Researcher: The target is a transcription elongation factor from Sphingomonadales.

Target sequence: MAGLAGINPEPATTAADVARGVCRLFAQQGLVAIPEVSLPNGRRTDLTAIDAKGRITIVEIKVSRADLHGDGKWPDYCDWCDRFYWALASGLDPAILETEGYRRETSGLIVADRYGAAVVREAASCNIAPARRKAELLRIGRLAMRRSMVAADPELAVGWNEG

Starting nanobody, numbered sequentially: DVQLVESGGGLVQPGGSLRLSCAASGRGFRDLTMGWFRQAPGKAREFVVAIFLNDTTKDAVSLEGRFTISRDNAKNTVYLQINSLRPEDTAVYYCASVYFLSELRRITPSLFNYWGQGTLVTVSS

Folding the sequences together gives this model.
């Protein structure tokens, strides 16, 4: 019996695809974002976004079921942002985070492909200290400006420390 | 996972109307993008209409608005309303779904993970 000939599996949605879709959603909401922000606690975000009022959103991207098994340390991000979201690649069942013991009272959930994203669960507010938010905004702003300078002139990267 | 069961197919006369149903089982129905596809004998499976998480819809322009999708979240069911039926609408109609799809994408069958078995619609004089 012939199967459904000519239907090829869609290529897997990558972390870059998810980031692109999430950034499109954020832009529609008035946020701007940069990738891969190192935090003083030793973690690195997949995306860090800020809105016009200086509120910070951190996003962690998951693109496979294997990604979903390992990370009980997401509360460490809540000390560094106003809202925290998981972003799940298109095609993955969002309920996995709730049925596998990863249910979190404060984390949100976004689903995305490379063309856009949707919020499935809204994040609750984390309680970032106001002084920490101000310091983080400055640090994030300087990181973004440095990256922009290096993109225009890669020789600037040779003399800079990111510590 | 998600199982989809179509119903409502059958024999209809040209100019008639028909409503197909697709019942989804499992949790997370509201998180699914739902669509209808069809496959006529000797042809490739083609996109008919989809409904997205925000309840906006997108249809194939070539079908001239004769095909309308709706969903009933309380019943975990999507419907396909087909009006002004023509003989060329004779096909097996498939319900399909995927957890999230941006409405900006070109819709193809390869984007959908879950499929029903199909229901036959025959339009004959």
């Amino acid at each position: 019996m012939a199967g459904l000939a000519g239907i090829n599996p869609e290529p897997a949605t990558t972390a870059a695809d998810v980031a692109r879709g999430v950034c499109r959603l954020f832009a529609q909401q008035g946020l701007v974002a940069i990738p891969e922000v190192s935090l003083p606690n030793g973690r690195r975000t997949d995306l860090t976004a800020i809105d016009a009022k200086g509120r910070i959103t951190i996003v962690e991207i998951k693109v496979s079921r294997a990604d979903l098994h390992g990370d009980g340390k997401w509360p460490d991000y809540c000390d560094w942002c106003d809202r925290f979201y998981w972003a799940l690649a298109s095609g993955l069942d969002p309920a996995i985070l709730e049925t596998e013991g990863y249910r979190r009272e404060t984390s949100g959930l976004i689903v995305a492909d490379r063309y856009g994203a949707a919020v499935v669960r809204e994040a609750a507010s984390c309680n970032i200290a106001p002084a920490r938010r101000k310091a983080e905004l400055l640090r994030i702003g300087r990181l973004a400006m440095r990256r922009s300078m290096v993109a225009a002139d890669p020789e600037l990267a040779v003399g800079w420390n990111e510590g | 996972d998600v199982q989809l069961v179509e119903s409502g197919g059958g024999l209809v006369q040209p100019g008639g109307s028909l409503r197909l149903s697709c019942a989804a089982s499992g949790r997370g129905f509201r998180d699914l993008t739902m669509g209808w596809f069809r496959q006529a004998p000797g042809k490739a499976r083609e996109f008919v209409v989809a409904i997205f998480l925000n309840d906006t819809t997108k249809d194939a322009v070539s079908l001239e608005g004769r095909f309308t999708i709706s969903r009933d979240n309380a019943k975990n069911t999507v419907y396909l309303q087909i009006n002004s039926l023509r003989p060329e609408d004779t096909a097996v109609y498939y319900c399909a779904s995927v957890y999230f799809l941006s409405e900006l994408r070109r819709i193809t069958p390869s984007l959908f993970n879950y499929w029903g078995q199909g229901t036959l619609v025959t339009v004959s004089s």

Modeller: All structures and binding outcomes here are computed predictions, with nothing measured in an assay.

Researcher: How does N to Q at position 113, in the binder's CDR3, alter recognition of the target?

Modeller: Predicted recognition improves. Asparagine only grazes target G91, whereas glutamine packs against it and hydrogen-bonds to its backbone, probably because its amide reaches further. Binder framework residue R45 also gains a hydrogen bond to the backbone of target G3. This mutant becomes the template.

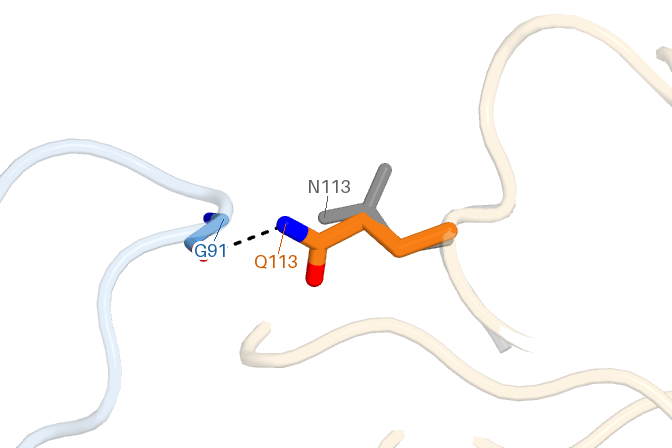
N to Q at position 113 beside target G91, with the old side chain gray, the new one orange and the target blue. The close-ups each come from a single predicted structure, whose polar contacts are dashed; the text goes by what most predictions agree on, which may be fewer bonds.

Researcher: Is Y to K at position 99 with R to W at position 105, both in CDR3, an upgrade or a downgrade?

Modeller: A large predicted downgrade, with no reliable binding pose. In the template, Y99 lies against target G91 through P94, while R105 forms a salt bridge with target D113 and packs on target Y115. Losing either the ring or the charge pair could be responsible.

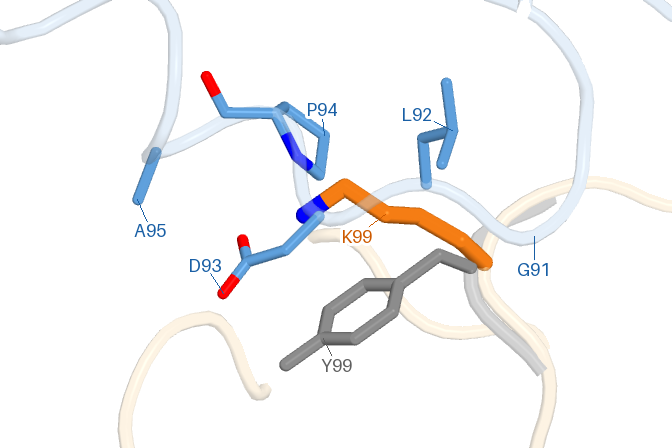
Y to K at position 99, overlaid on the template's pose near target G91 through A95.

Researcher: Does Y to S at position 99 alone make a weaker or stronger partner?

Modeller: Far weaker, the prediction suggests, and the binder cannot be placed with confidence. Serine could still make tyrosine's backbone hydrogen bond to target G91, so the likely loss is the ring's broad packing on that loop.

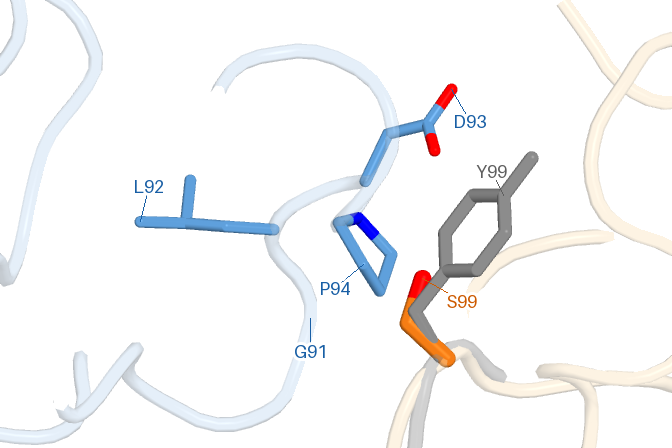
Y to S at position 99, overlaid on the template's pose near target G91 through P94.

Researcher: Do F to Y at position 100 and Q to D at position 113 improve binding?

Modeller: No, predicted binding is much worse, without a dependable pose. Binder F100, in CDR3, packs against target V111 through D113 and G116 through A118, where an added hydroxyl may be hard to bury. Aspartate also lacks glutamine's reach and cannot donate its hydrogen bond to target G91. The effects are not separable.

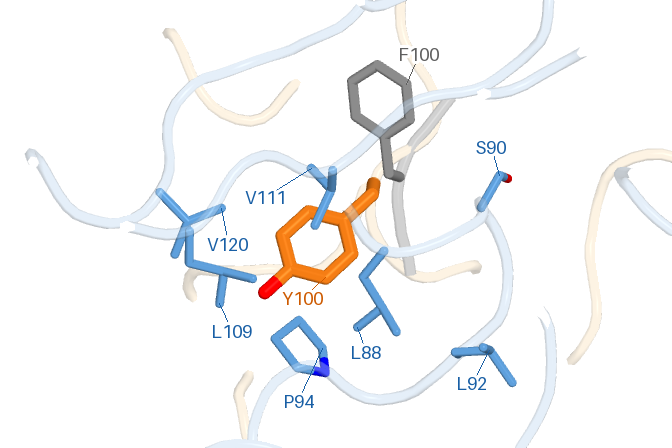
F to Y at position 100, overlaid on the template's pose near target L92, V111 and V120.

Researcher: What happens to recognition with L to R at position 101, P to F at position 109 and S to L at position 110?

Modeller: It worsens sharply in the prediction, and no convincing complex forms. Among these CDR3 residues, L101 skims target D113, P109 rests on target I7, and S110 hydrogen-bonds to target E10. The edits add bulk and remove a hydroxyl and a rigid proline, any of which might unsettle the loop.

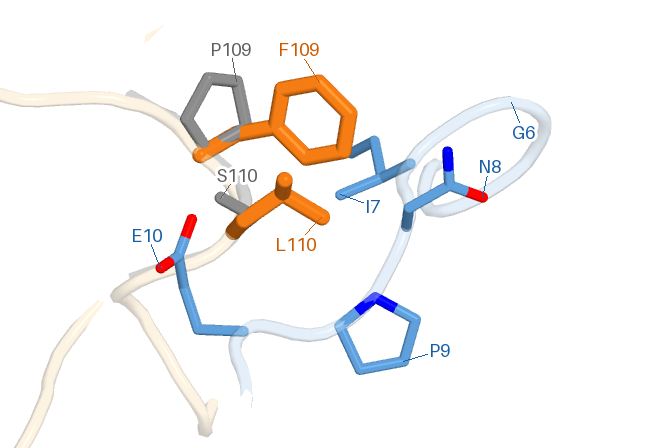
P to F at position 109 and S to L at position 110, overlaid on the template's pose near target G6 through E10.

Researcher: Upgrade or downgrade for F to D at position 100 with R to Y at position 105?

Modeller: A steep computed downgrade, with the pose uncertain. Aspartate would put a negative charge into the phenylalanine's largely nonpolar site, close to target D113. Tyrosine cannot replace arginine's salt bridge to that same residue. Both are plausible causes.

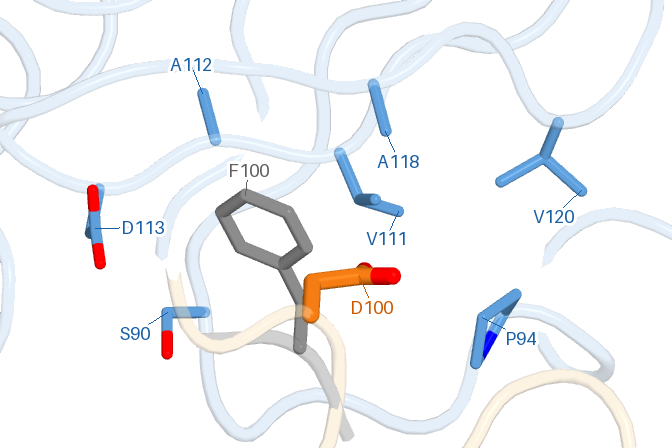
F to D at position 100, overlaid on the template's pose near target V111, D113 and A118.

Researcher: Is the binder weaker or stronger with D to F at position 31, S to G at position 102 and Q to D at position 113?

Modeller: It is predicted to be much weaker, with no trustworthy placement. In the template, D31 in CDR1 touches target P94, while S102 in CDR3 packs on target Y115 and makes a backbone hydrogen bond with target D113. Glycine may loosen that segment, but this mutant also repeats the unresolved aspartate edit at binder position 113.

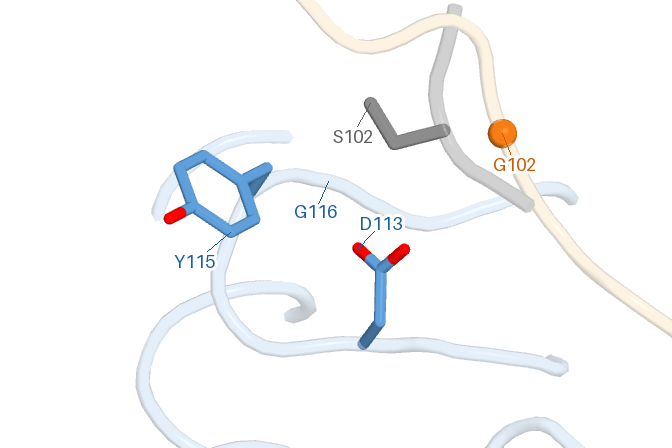
S to G at position 102, overlaid on the template's pose near target D113, Y115 and G116.

Researcher: Does L to E at position 111, in CDR3, help binding?

Modeller: No, modelled binding drops heavily and the pose becomes unreliable. The leucine packs against target E10, so glutamate there would probably trade a nonpolar contact for repulsion between like charges.

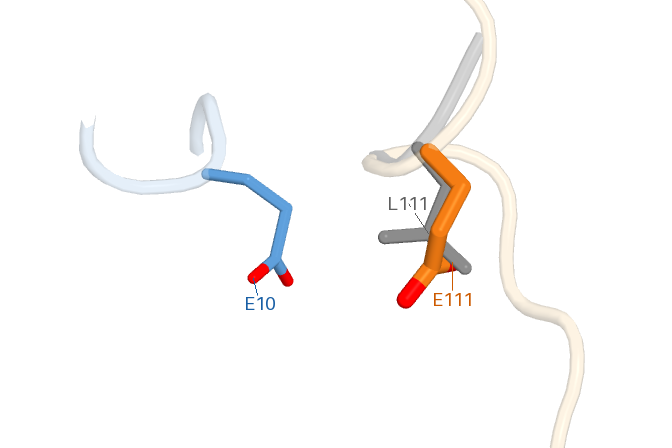
L to E at position 111, overlaid on the template's pose beside target E10.

Researcher: How is recognition affected by L to H at position 101, S to M at position 102 and Q to H at position 113?

Modeller: Predicted recognition is far poorer, with no well-defined pose. Methionine may crowd the serine's place beside target Y115, and histidine may not reproduce glutamine's bond to target G91. Binder L101 has little contact to lose, though its edit cannot be excluded.

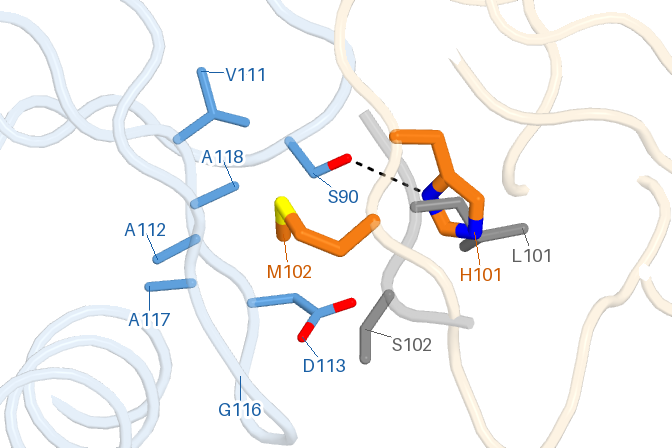
L to H at position 101 and S to M at position 102, near target S90, D113 and G116.

Researcher: Do F to Y at position 100, S to P at position 102 and L to V at position 111 amount to an upgrade?

Modeller: They are a major predicted downgrade, leaving the pose in doubt. Proline restricts the backbone and lacks an amide hydrogen, which could disrupt the bond from binder position 102 to target D113. Tyrosine again brings a hydroxyl to a nonpolar site, and valine shortens the side chain facing target E10. No edit is isolated.

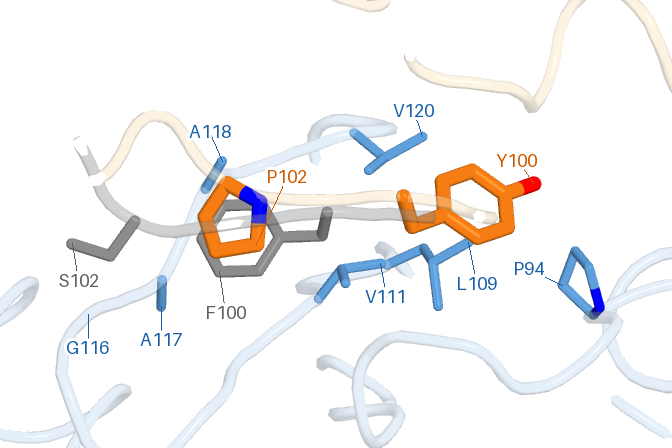
F to Y at position 100 and S to P at position 102, near target V111, G116 and A118.

Researcher: Weaker or stronger with Y to W at position 99, F to G at position 100 and S to D at position 110?

Modeller: Much weaker, by prediction, and no credible pose emerges. Glycine removes the ring that packs into the target's strands, which seems the likeliest cause. Tryptophan's bulk along target G91 through P94, or aspartate near target E10, could also contribute.

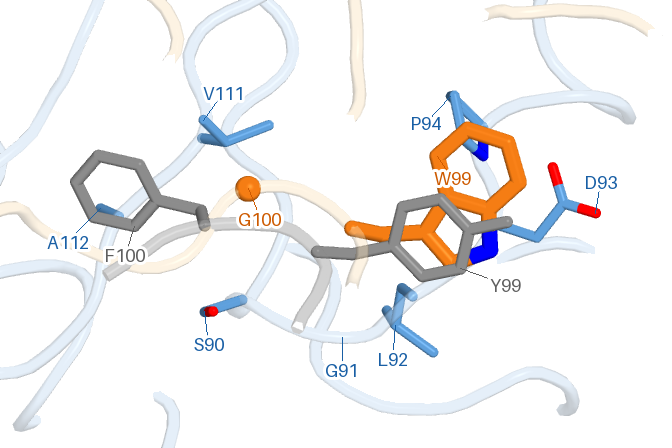
Y to W at position 99 and F to G at position 100, near target S90 through P94 and V111.

Researcher: Does binding improve with D to N at position 31 and F to M at position 100?

Modeller: No, it is expected to be far worse, and the binder finds no secure position. Methionine is hydrophobic but lacks phenylalanine's flat, rigid shape, which may matter against the target's strands. Asparagine removes a charge beside target P94, with an effect I cannot separate.

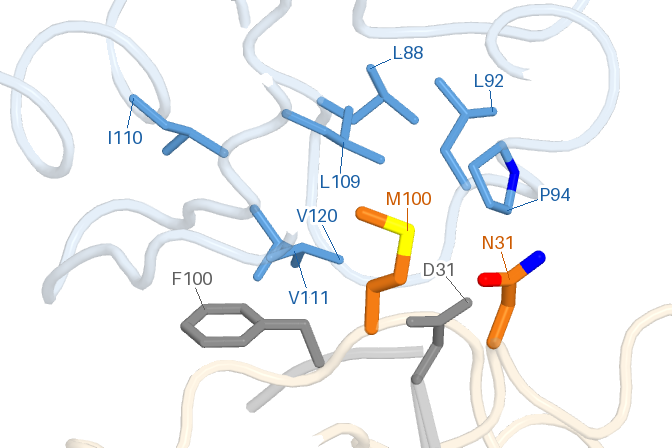
D to N at position 31 and F to M at position 100, near target P94, V111 and V120.

Researcher: How does L to Q at position 101 alone change recognition?

Modeller: Computed recognition falls steeply, with no reliable pose. The leucine only brushes target D113, so the contacts do not explain this. An effect on the shape of CDR3 is possible.

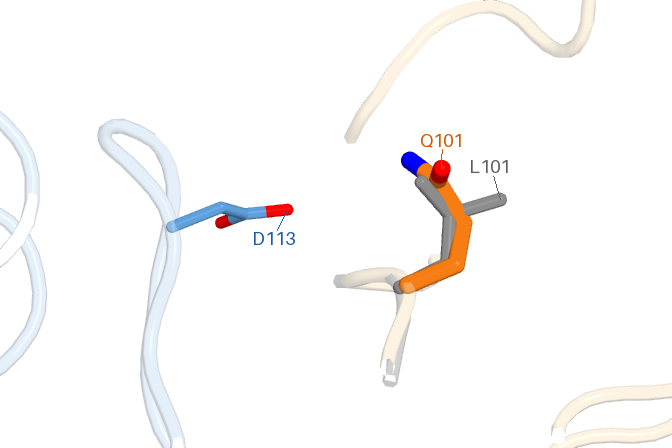
L to Q at position 101, near target D113.

Researcher: Upgrade or downgrade for D to L at position 31, R to P at position 106 and L to V at position 111?

Modeller: A predicted upgrade. Leucine keeps the contact with target P94 and adds target V120, a nonpolar pair that should suit it better than aspartate. In CDR3, proline packs on target Y115, where arginine has no steady contact, and valine still meets target E10.

Elsewhere, binder S102 gains target G116, binder S110 shifts its packing from target E10 to P9, and binder F100 loses its packing on target D113. The credit cannot be divided, and all three edits enter the template.

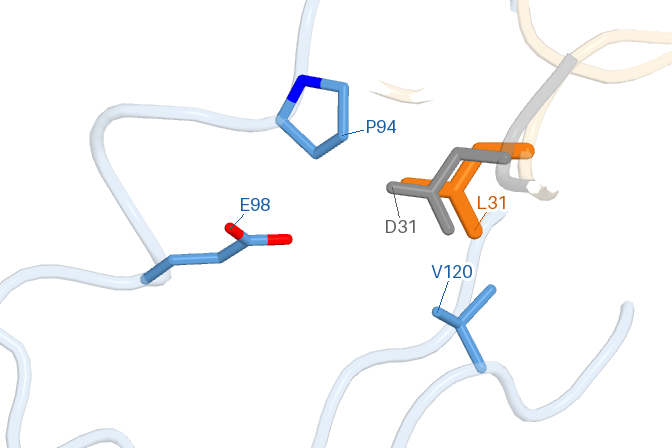
D to L at position 31, near target P94, E98 and V120.

Researcher: Do R to L at position 27, R to Y at position 105 and P to T at position 106 make a weaker or stronger partner?

Modeller: A far weaker one in the model, with no settled pose. R27, in CDR1, only grazes target D93 and A95. R105 pairs with target E10 and D113 in this template, so losing its charge is a likely cause, though replacing the proline against target Y115 may also hurt.

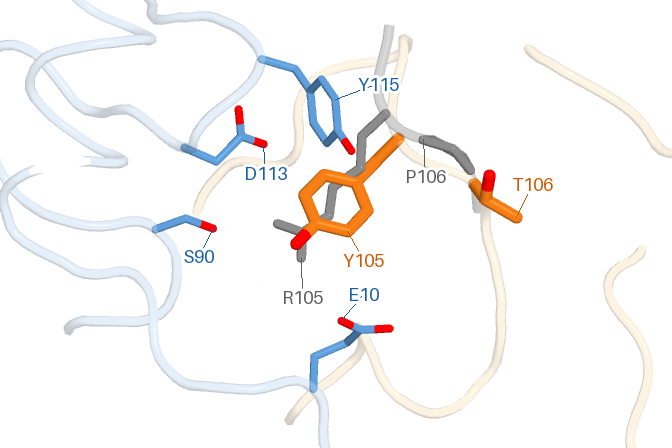
R to Y at position 105 and P to T at position 106, near target E10, D113 and Y115.

Researcher: Is binding better with L to N at position 31 and L to N at position 101?

Modeller: No, predicted binding is worse, although the pose holds. N31 keeps target P94 but loses V120, and N101 hardly meets the target. Binder V111 loses target E10, while binder Y99 gains hydrogen bonds to target S90 and D93 and binder F100 regains target D113. Those gains apparently fall short. The lost nonpolar packing at position 31 may be why, but neither edit is isolated.

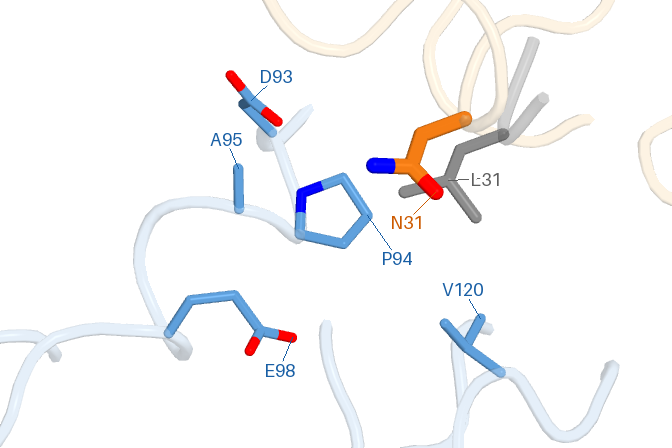
L to N at position 31, near target P94, E98 and V120.

Researcher: How do L to A at position 101 and S to E at position 110 alter recognition?

Modeller: Recognition is predicted to improve. Glutamate gives up serine's side-chain hydrogen bond to target E10, but keeps the backbone bond to it and extends its packing from target P9 to N8. That may let it avoid E10's charge. Alanine still only brushes target D113, while binder F100 regains packing there and binder V111 loses target E10. Either edit could drive the gain, and both are kept.

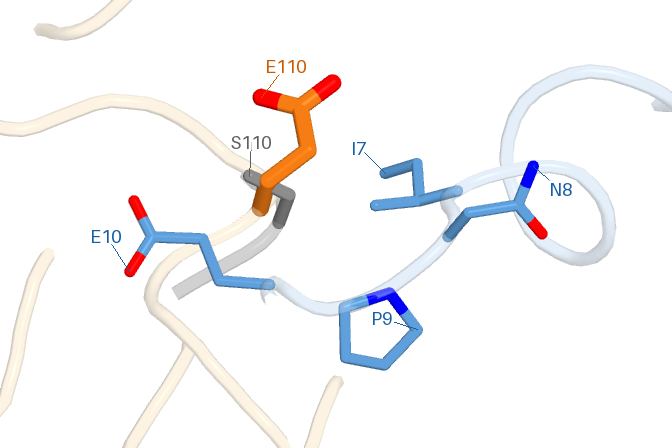
S to E at position 110, near target I7 through E10.

Researcher: Which design comes out best, and what does this target want?

Modeller: That mutant is best, with a confidently modelled interface and predicted binding far better than the start. It carries L31, A101, P106, E110, V111 and Q113.

Final sequence: DVQLVESGGGLVQPGGSLRLSCAASGRGFRLLTMGWFRQAPGKAREFVVAIFLNDTTKDAVSLEGRFTISRDNAKNTVYLQINSLRPEDTAVYYCASVYFASELRPITPEVFQYWGQGTLVTVSS

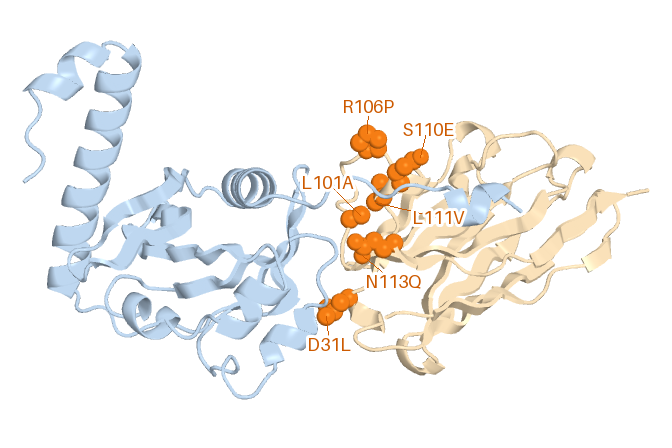
The final complex, with the target pale blue, the binder pale orange and the side chains that differ from the start as orange spheres.

Modeller: The predictions favor an interface carried by CDR3: tyrosine at position 99 along target G91 through P94, phenylalanine at 100 against the strands around target V111 and A118, and arginine at 105 pairing with target E10 and D113. Every mutant replacing one of these fares far worse, though only Y99 is changed alone.

Around that core, they favor leucine at binder position 31 for target P94 and V120, serine at 102 and proline at 106 for target Y115, and proline at 109 for target I7. Glutamate at 110 suits target N8 and P9, and glutamine at 113 reaches target G91, although the final model retains its packing without the hydrogen bond. Most of these preferences come from combined edits.

Positions 101 and 111 appear to want nonpolar side chains despite making little contact: alanine or leucine at 101, valine or leucine at 111. The clearest things to avoid, each predicted to be very costly on its own, are serine at 99, glutamine at 101 and glutamate at 111.